Side-chain replacements in a nanobody against a PadR family regulator

The target was a bacterial DNA-binding transcriptional regulator of the PadR family. Its site combined helices, strands and a loop, presenting aromatic and aliphatic side chains among charged ones.

Target sequence: MEAINGDKLRGHLEALILATLERGEAHGLEILRRLEEAGCGLLLLKEGSLYPALYRLEAAGQVKAVWENQPHARRGARRRIYHLTAKGQQKLRQCREEWKTFVNTLGGILGAQALTN

Starting nanobody (VHH) sequence: QVQLQESGGGLVQAGGSLRLSCAASGSTSSILLMGWYRQAPGKEREQVAGIVIDGTTNYADSVKGRFTISRDNDTVYLQMNSLKPEDTAVYYCAAEAPVDREEFLVEEYWGQGTQVTVSS

Predicted complex (target, then binder):
Amino acid sequence: MEAINGDKLRGHLEALILATLERGEAHGLEILRRLEEAGCGLLLLKEGSLYPALYRLEAAGQVKAVWENQPHARRGARRRIYHLTAKGQQKLRQCREEWKTFVNTLGGILGAQALTN
Amino acid sequence: QVQLQESGGGLVQAGGSLRLSCAASGSTSSILLMGWYRQAPGKEREQVAGIVIDGTTNYADSVKGRFTISRDNDTVYLQMNSLKPEDTAVYYCAAEAPVDREEFLVEEYWGQGTQVTVSS
């Protein structure tokens, strides 16, 4: 089974990030780890793809970023802790509904309609 | 390290236009986000506009349709049209860049601020 790279995830990465935040806030490294674990080794994600997606989510108000309380040894360097907002929860619900429609439509064409009710 | 140098502030009459520039120097290829903030006397600093490295933009509701953020390489611009007296503030350029990508460590960089005054 081939890995799923960033090109195949285009348009979906934001929803996946939102889903990882449902169980609690996280900084970017932990978000990346959650995505890799949930993908069972099939997601090929890099920090280069994750950074812009996180900033887009914040720009849309779908996550809220706060600075980690304790800086590292270098002055000023900190991680951003991302929290799912109510707007992000609503977007995630919309994405899940759209996903069901997408899977049903493609499943009908591909002969895989038994994937959903 | 990133250094930000602002220019273009000044005095303008209501209804006029002004263009702010922010030149970034240093390790600029790592910048993830640049933007403009403003602070009027007695008010908290607020984001005016932002531009993500992939070109995604966002604006405060109070400036939508009047202000445009854009980027040309390491310089970010804020075109301010139809200026109102309530736009009077010190405008700050800001950037965020990683200092350790693998650990997701990020640092904020700020310009010195430039005064914009809109008279009636």

All structures and binding effects were predicted by computation, and none was measured experimentally. Each variant was made from, and compared with, the best nanobody so far, called the parent sequence. Residues were numbered sequentially along each chain rather than by an antibody scheme.

1. Changing glutamate 96 to threonine in CDR3 was predicted to weaken binding. Glu96 had hydrogen-bonded to target Tyr55, packed against Tyr55 and Trp67, and formed a salt bridge with Arg80. The shorter, neutral threonine only grazed Tyr55, suggesting that reach and charge mattered here.

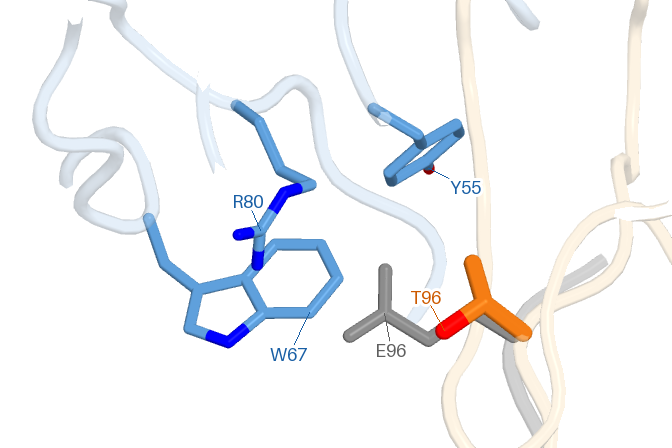
Glutamate 96 (old side chain, gray) to threonine (new, orange), with target Tyr55, Trp67 and Arg80 (blue). Dashes in these pictures mark polar contacts in a single prediction; the description keeps to bonds found in a majority of the models.

2. The replacement of aspartate 54 to glutamate in CDR2 left the ranking about the same. Both carboxylates paired with target Arg56, and the longer glutamate also packed against it, to no evident benefit. Aspartate was retained.

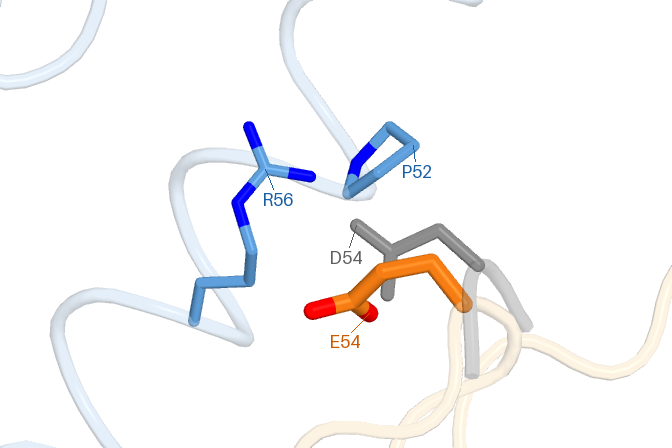
Aspartate 54 to glutamate, with target Pro52 and Arg56.

3. Changing glutamate 107 to asparagine in CDR3 was computed to be neutral. Packing against target Gly76 gave way to glancing contact with Arg75 through Ala77, while nanobody Asp100 gained a possibly compensating salt bridge to target Arg74. The parent sequence was unchanged.

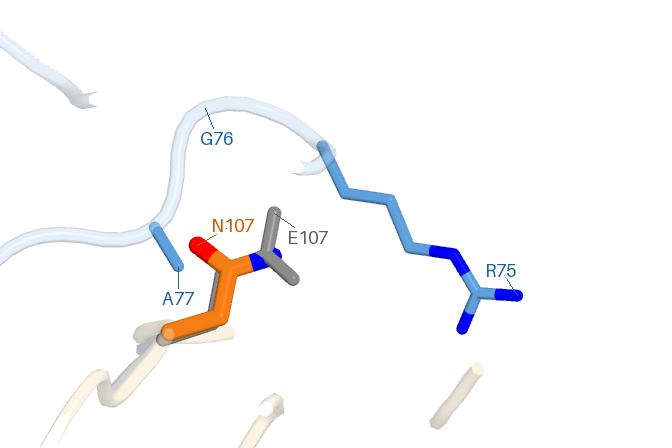
Glutamate 107 to asparagine, with target Arg75, Gly76 and Ala77.

4. A variant combining valine 52 to threonine in CDR2 with leucine 105 to isoleucine in CDR3 ranked far lower. Val52 had rested against target Tyr55, and Leu105 against target Ala77, Arg78 and Arg79. The variant could not be placed reliably on the target, so contacts could not explain the loss.

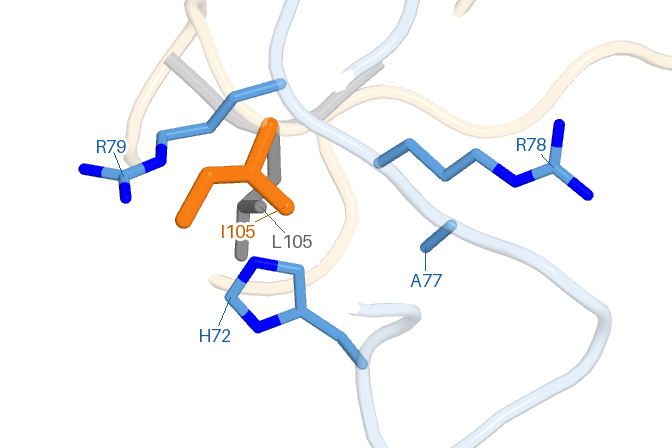
Leucine 105 to isoleucine, with target His72, Ala77, Arg78 and Arg79.

5. Changing glutamate 96 to serine was predicted to weaken binding greatly. No dependable bound arrangement emerged. Like threonine, the small, uncharged serine presumably could not reproduce the interactions with target Tyr55, Trp67 and Arg80.

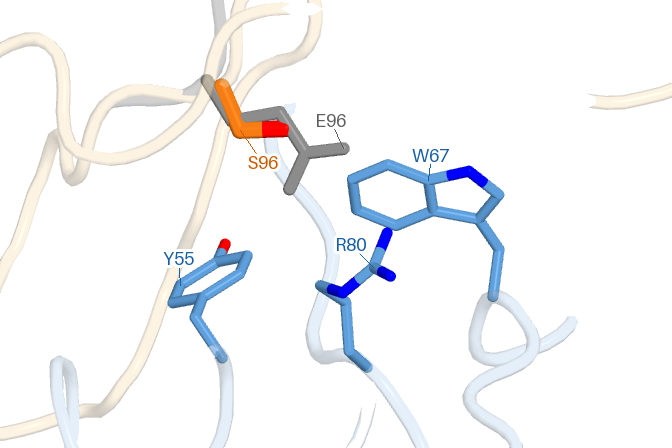
Glutamate 96 to serine, with target Tyr55, Trp67 and Arg80.

6. The replacement of aspartate 100 to tyrosine in CDR3 was computed to be unfavorable. Aspartate had only brushed target Tyr51, and tyrosine found no consistent partner, so the effect was probably indirect. Nanobody Glu103 lost its salt bridge and backbone hydrogen bond to target Arg79, although neighboring Phe104 gained a backbone hydrogen bond to target Glu47.

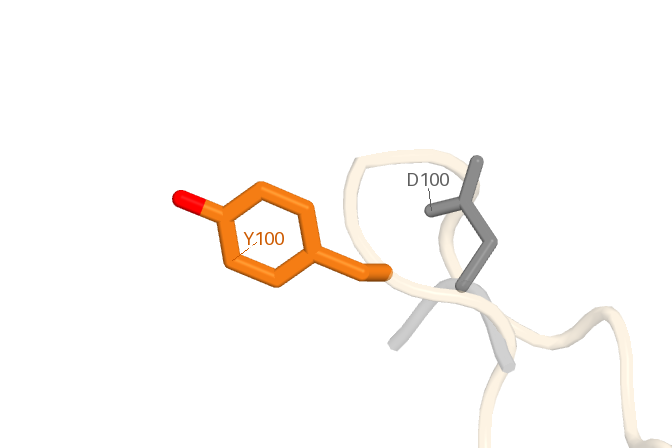
Aspartate 100 to tyrosine, with no target residue near enough to draw.

7. Together, threonine 56 to valine in CDR2 and glutamate 103 to lysine in CDR3 ranked about level with the parent sequence and were not kept. Valine lay against target Arg56 as threonine had. Lysine gave up the salt bridge to target Arg79 but preserved the backbone hydrogen bond, which suggested that the charge pair was dispensable.

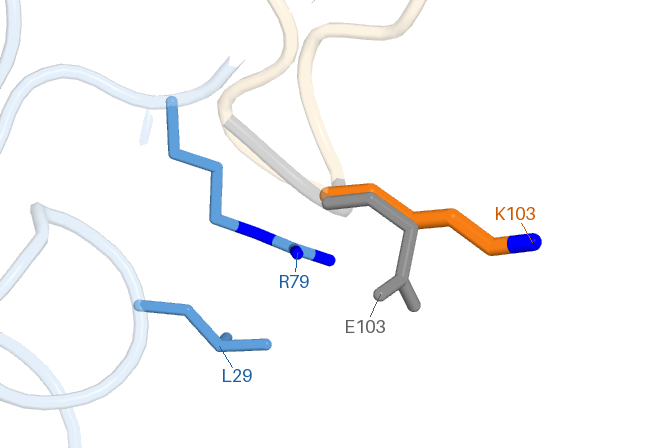
Glutamate 103 to lysine, with target Leu29 and Arg79.

8. Changing leucine 105 to phenylalanine had little predicted effect on binding. The ring covered target Ala77, Arg78 and Arg79 as leucine had, so either large hydrophobic side chain seemed adequate. Leucine stayed.

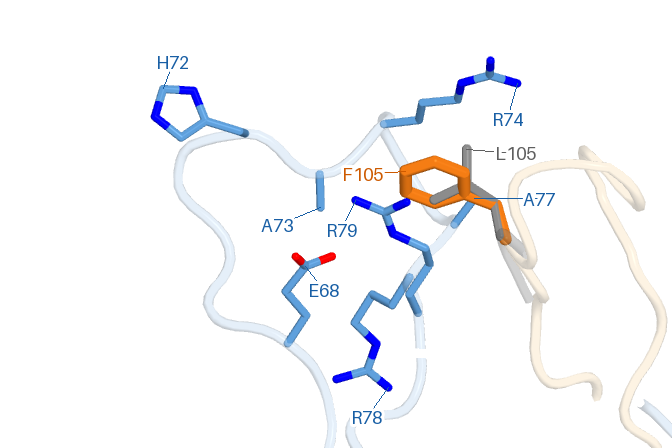
Leucine 105 to phenylalanine, with target residues including His72, Ala77, Arg78 and Arg79.

9. Made alone, valine 52 to threonine ranked about the same and was not adopted. The similarly shaped threonine still met target Tyr55. Nanobody Thr56 gained packing with target Ala59, while nanobody Glu96 lost its packing with Tyr55. This tolerance implicated Ile105, alone or in combination, in the decline of variant 4, perhaps because isoleucine branches close to the backbone.

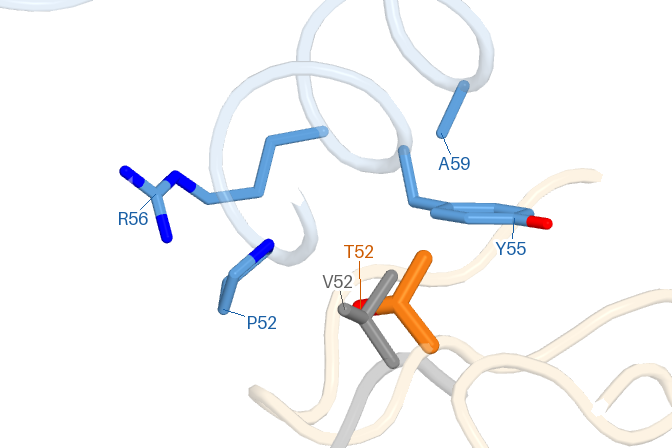
Valine 52 to threonine, with target Pro52, Tyr55, Arg56 and Ala59.

10. A variant combining glutamate 107 to lysine with glutamate 108 to glutamine in CDR3 was predicted to strengthen binding and became the parent sequence. Position 107 exchanged packing against target Gly76 for a hydrogen bond to the Arg75 backbone, while Gln108 maintained contact with target Trp67. The new bond may have helped, but the two replacements were not tested separately.

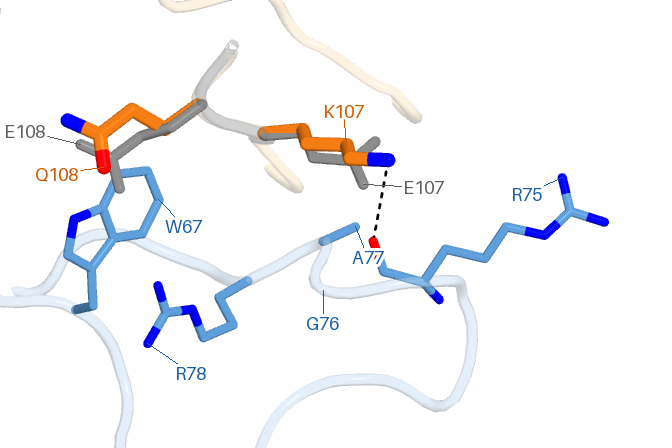
Glutamate 107 to lysine and glutamate 108 to glutamine, with target Trp67 and Arg75 through Arg78.

11. The replacement of leucine 105 to serine ranked lower. In the new parent sequence, leucine lay across target His72, Ala77, Arg78 and Arg79. Serine merely skimmed the last three and Tyr51, and was apparently too small and polar to cover this surface.

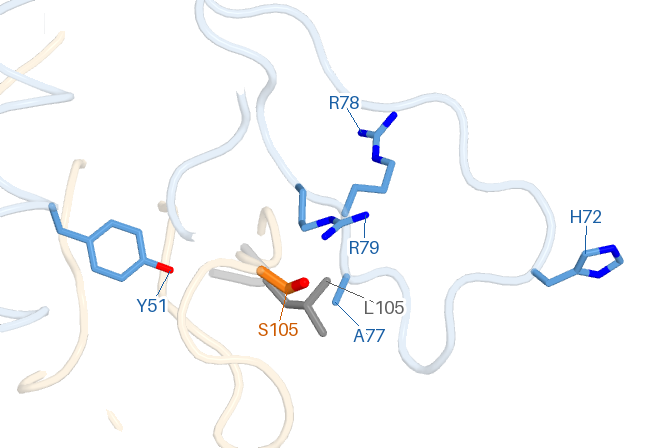
Leucine 105 to serine, with target Tyr51, His72 and Ala77 through Arg79.

12. Pairing aspartate 54 to glutamate with phenylalanine 104 to tryptophan in CDR3 was computed to be neutral, and neither was kept. Like phenylalanine, tryptophan nestled against target Gly28, Leu29, Glu47, Leu50 and Tyr51, and it added a backbone hydrogen bond to Tyr51. Glu54 touched target Arg56 without the former salt bridge, while nanobody Arg101 gained one with target Glu47. Gains and losses may have cancelled.

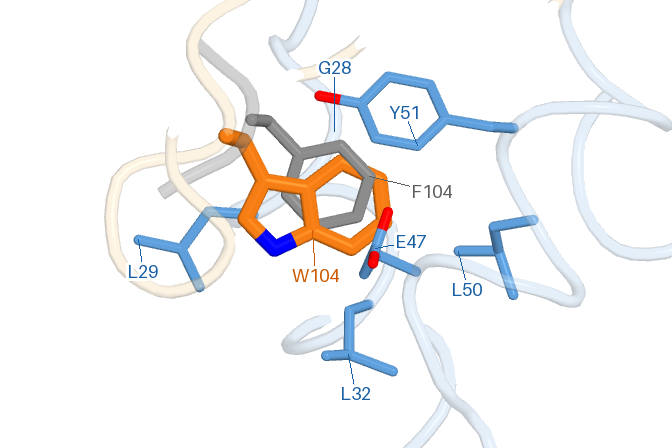
Phenylalanine 104 to tryptophan, with target Gly28, Leu29, Leu32, Glu47, Leu50 and Tyr51.

13. Changing phenylalanine 104 to isoleucine was computed to be strongly unfavorable. Of the ring's target partners, isoleucine retained only Leu29, and it now leaned on Arg79, to which nanobody Glu103 lost its hydrogen bond and salt bridge. The smaller, branched side chain seemed unable to fill the ring's place.

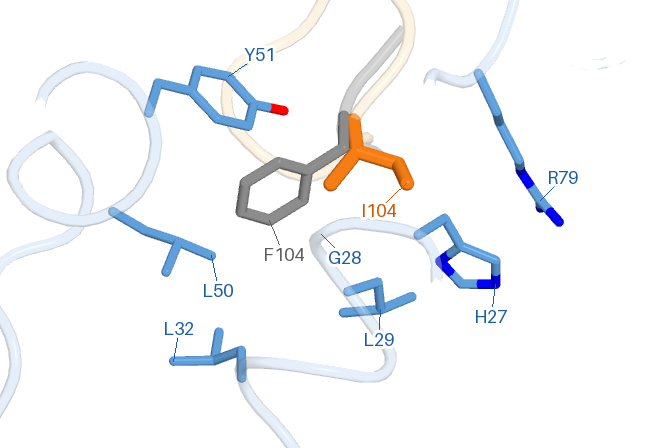
Phenylalanine 104 to isoleucine, with target residues including Gly28, Leu29, Leu50, Tyr51 and Arg79.

14. The replacement of arginine 101 to valine in CDR3 ranked higher and was carried forward. Valine kept the backbone hydrogen bond to target Tyr51 and added packing against that residue, while nanobody Phe104 gained its own backbone bond to it. Nanobody Glu102 went from a like-charge approach to target Glu47 to a packing contact. A compact hydrophobic residue may have helped the loop settle around the tyrosine.

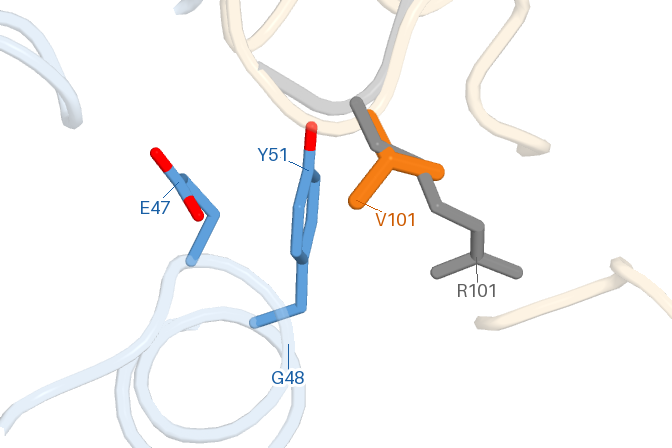
Arginine 101 to valine, with target Glu47, Gly48 and Tyr51.

15. Changing phenylalanine 104 to leucine was predicted to weaken binding sharply. Leucine preserved most of the ring's contacts but no longer reached target Leu50. Nanobody Val101 also lost its hydrogen bond to target Tyr51, and Glu102 its packing with target Glu47. Hydrophobicity alone appeared insufficient without a broad, flat ring.

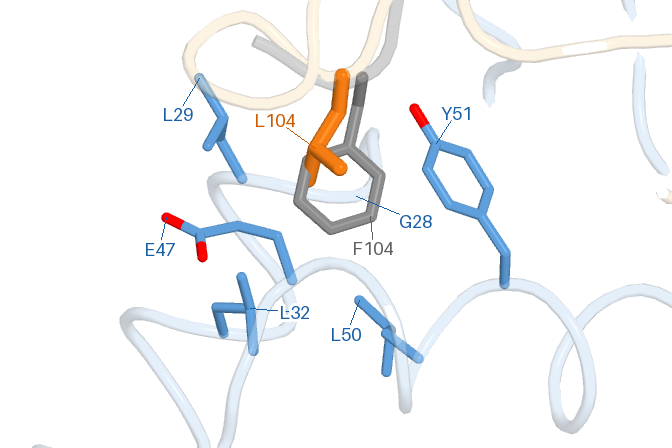
Phenylalanine 104 to leucine, with target Gly28, Leu29, Leu32, Glu47, Leu50 and Tyr51.

16. A variant combining asparagine 58 to tyrosine in CDR2 with glutamate 96 to leucine ranked far lower and gave no trustworthy model of the complex. Asn58 had contacted target Ala59. Leucine could not supply glutamate's polar bonds to target Tyr55 and Arg80, a plausible cause given variants 1 and 5, although the bulky tyrosine might also have contributed.

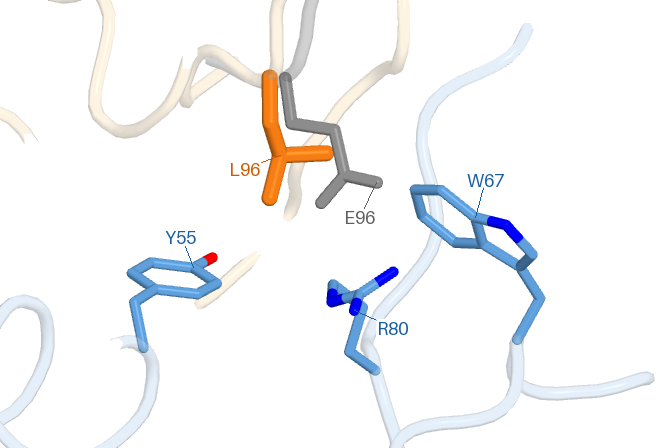
Glutamate 96 to leucine, with target Tyr55, Trp67 and Arg80.

The best design was variant 14, which carried arginine 101 to valine, glutamate 107 to lysine and glutamate 108 to glutamine. It ranked far higher than the starting nanobody, and its interface was predicted with moderate confidence.

Final sequence: QVQLQESGGGLVQAGGSLRLSCAASGSTSSILLMGWYRQAPGKEREQVAGIVIDGTTNYADSVKGRFTISRDNDTVYLQMNSLKPEDTAVYYCAAEAPVDVEEFLVKQYWGQGTQVTVSS

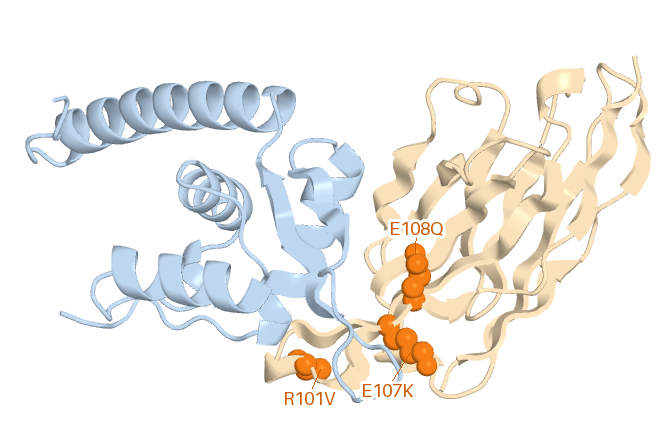
The final complex, with the target pale blue, the nanobody pale orange and the replaced side chains as orange spheres.

Against this target, the predictions favored an interface carried mainly by CDR3. Its anchors were glutamate at 96, reaching target Tyr55, Trp67 and Arg80, and an aromatic ring at 104, set among target Gly28, Leu29, Leu50 and Tyr51. Leucine or phenylalanine suited position 105, beside the backbone hydrogen bond between nanobody Val106 and target Arg78. Valine was preferred to arginine at 101, and the Lys107 and Gln108 pair to two glutamates, despite the target arginines nearby. CDR1 Leu32 and Leu33 rested on target Tyr55 but went untested, while CDR2 tolerated modest changes at 52, 54 and 56.

The predictions argued against short, neutral residues at 96, aliphatic residues at 104, tyrosine at 100, and serine or probably isoleucine at 105.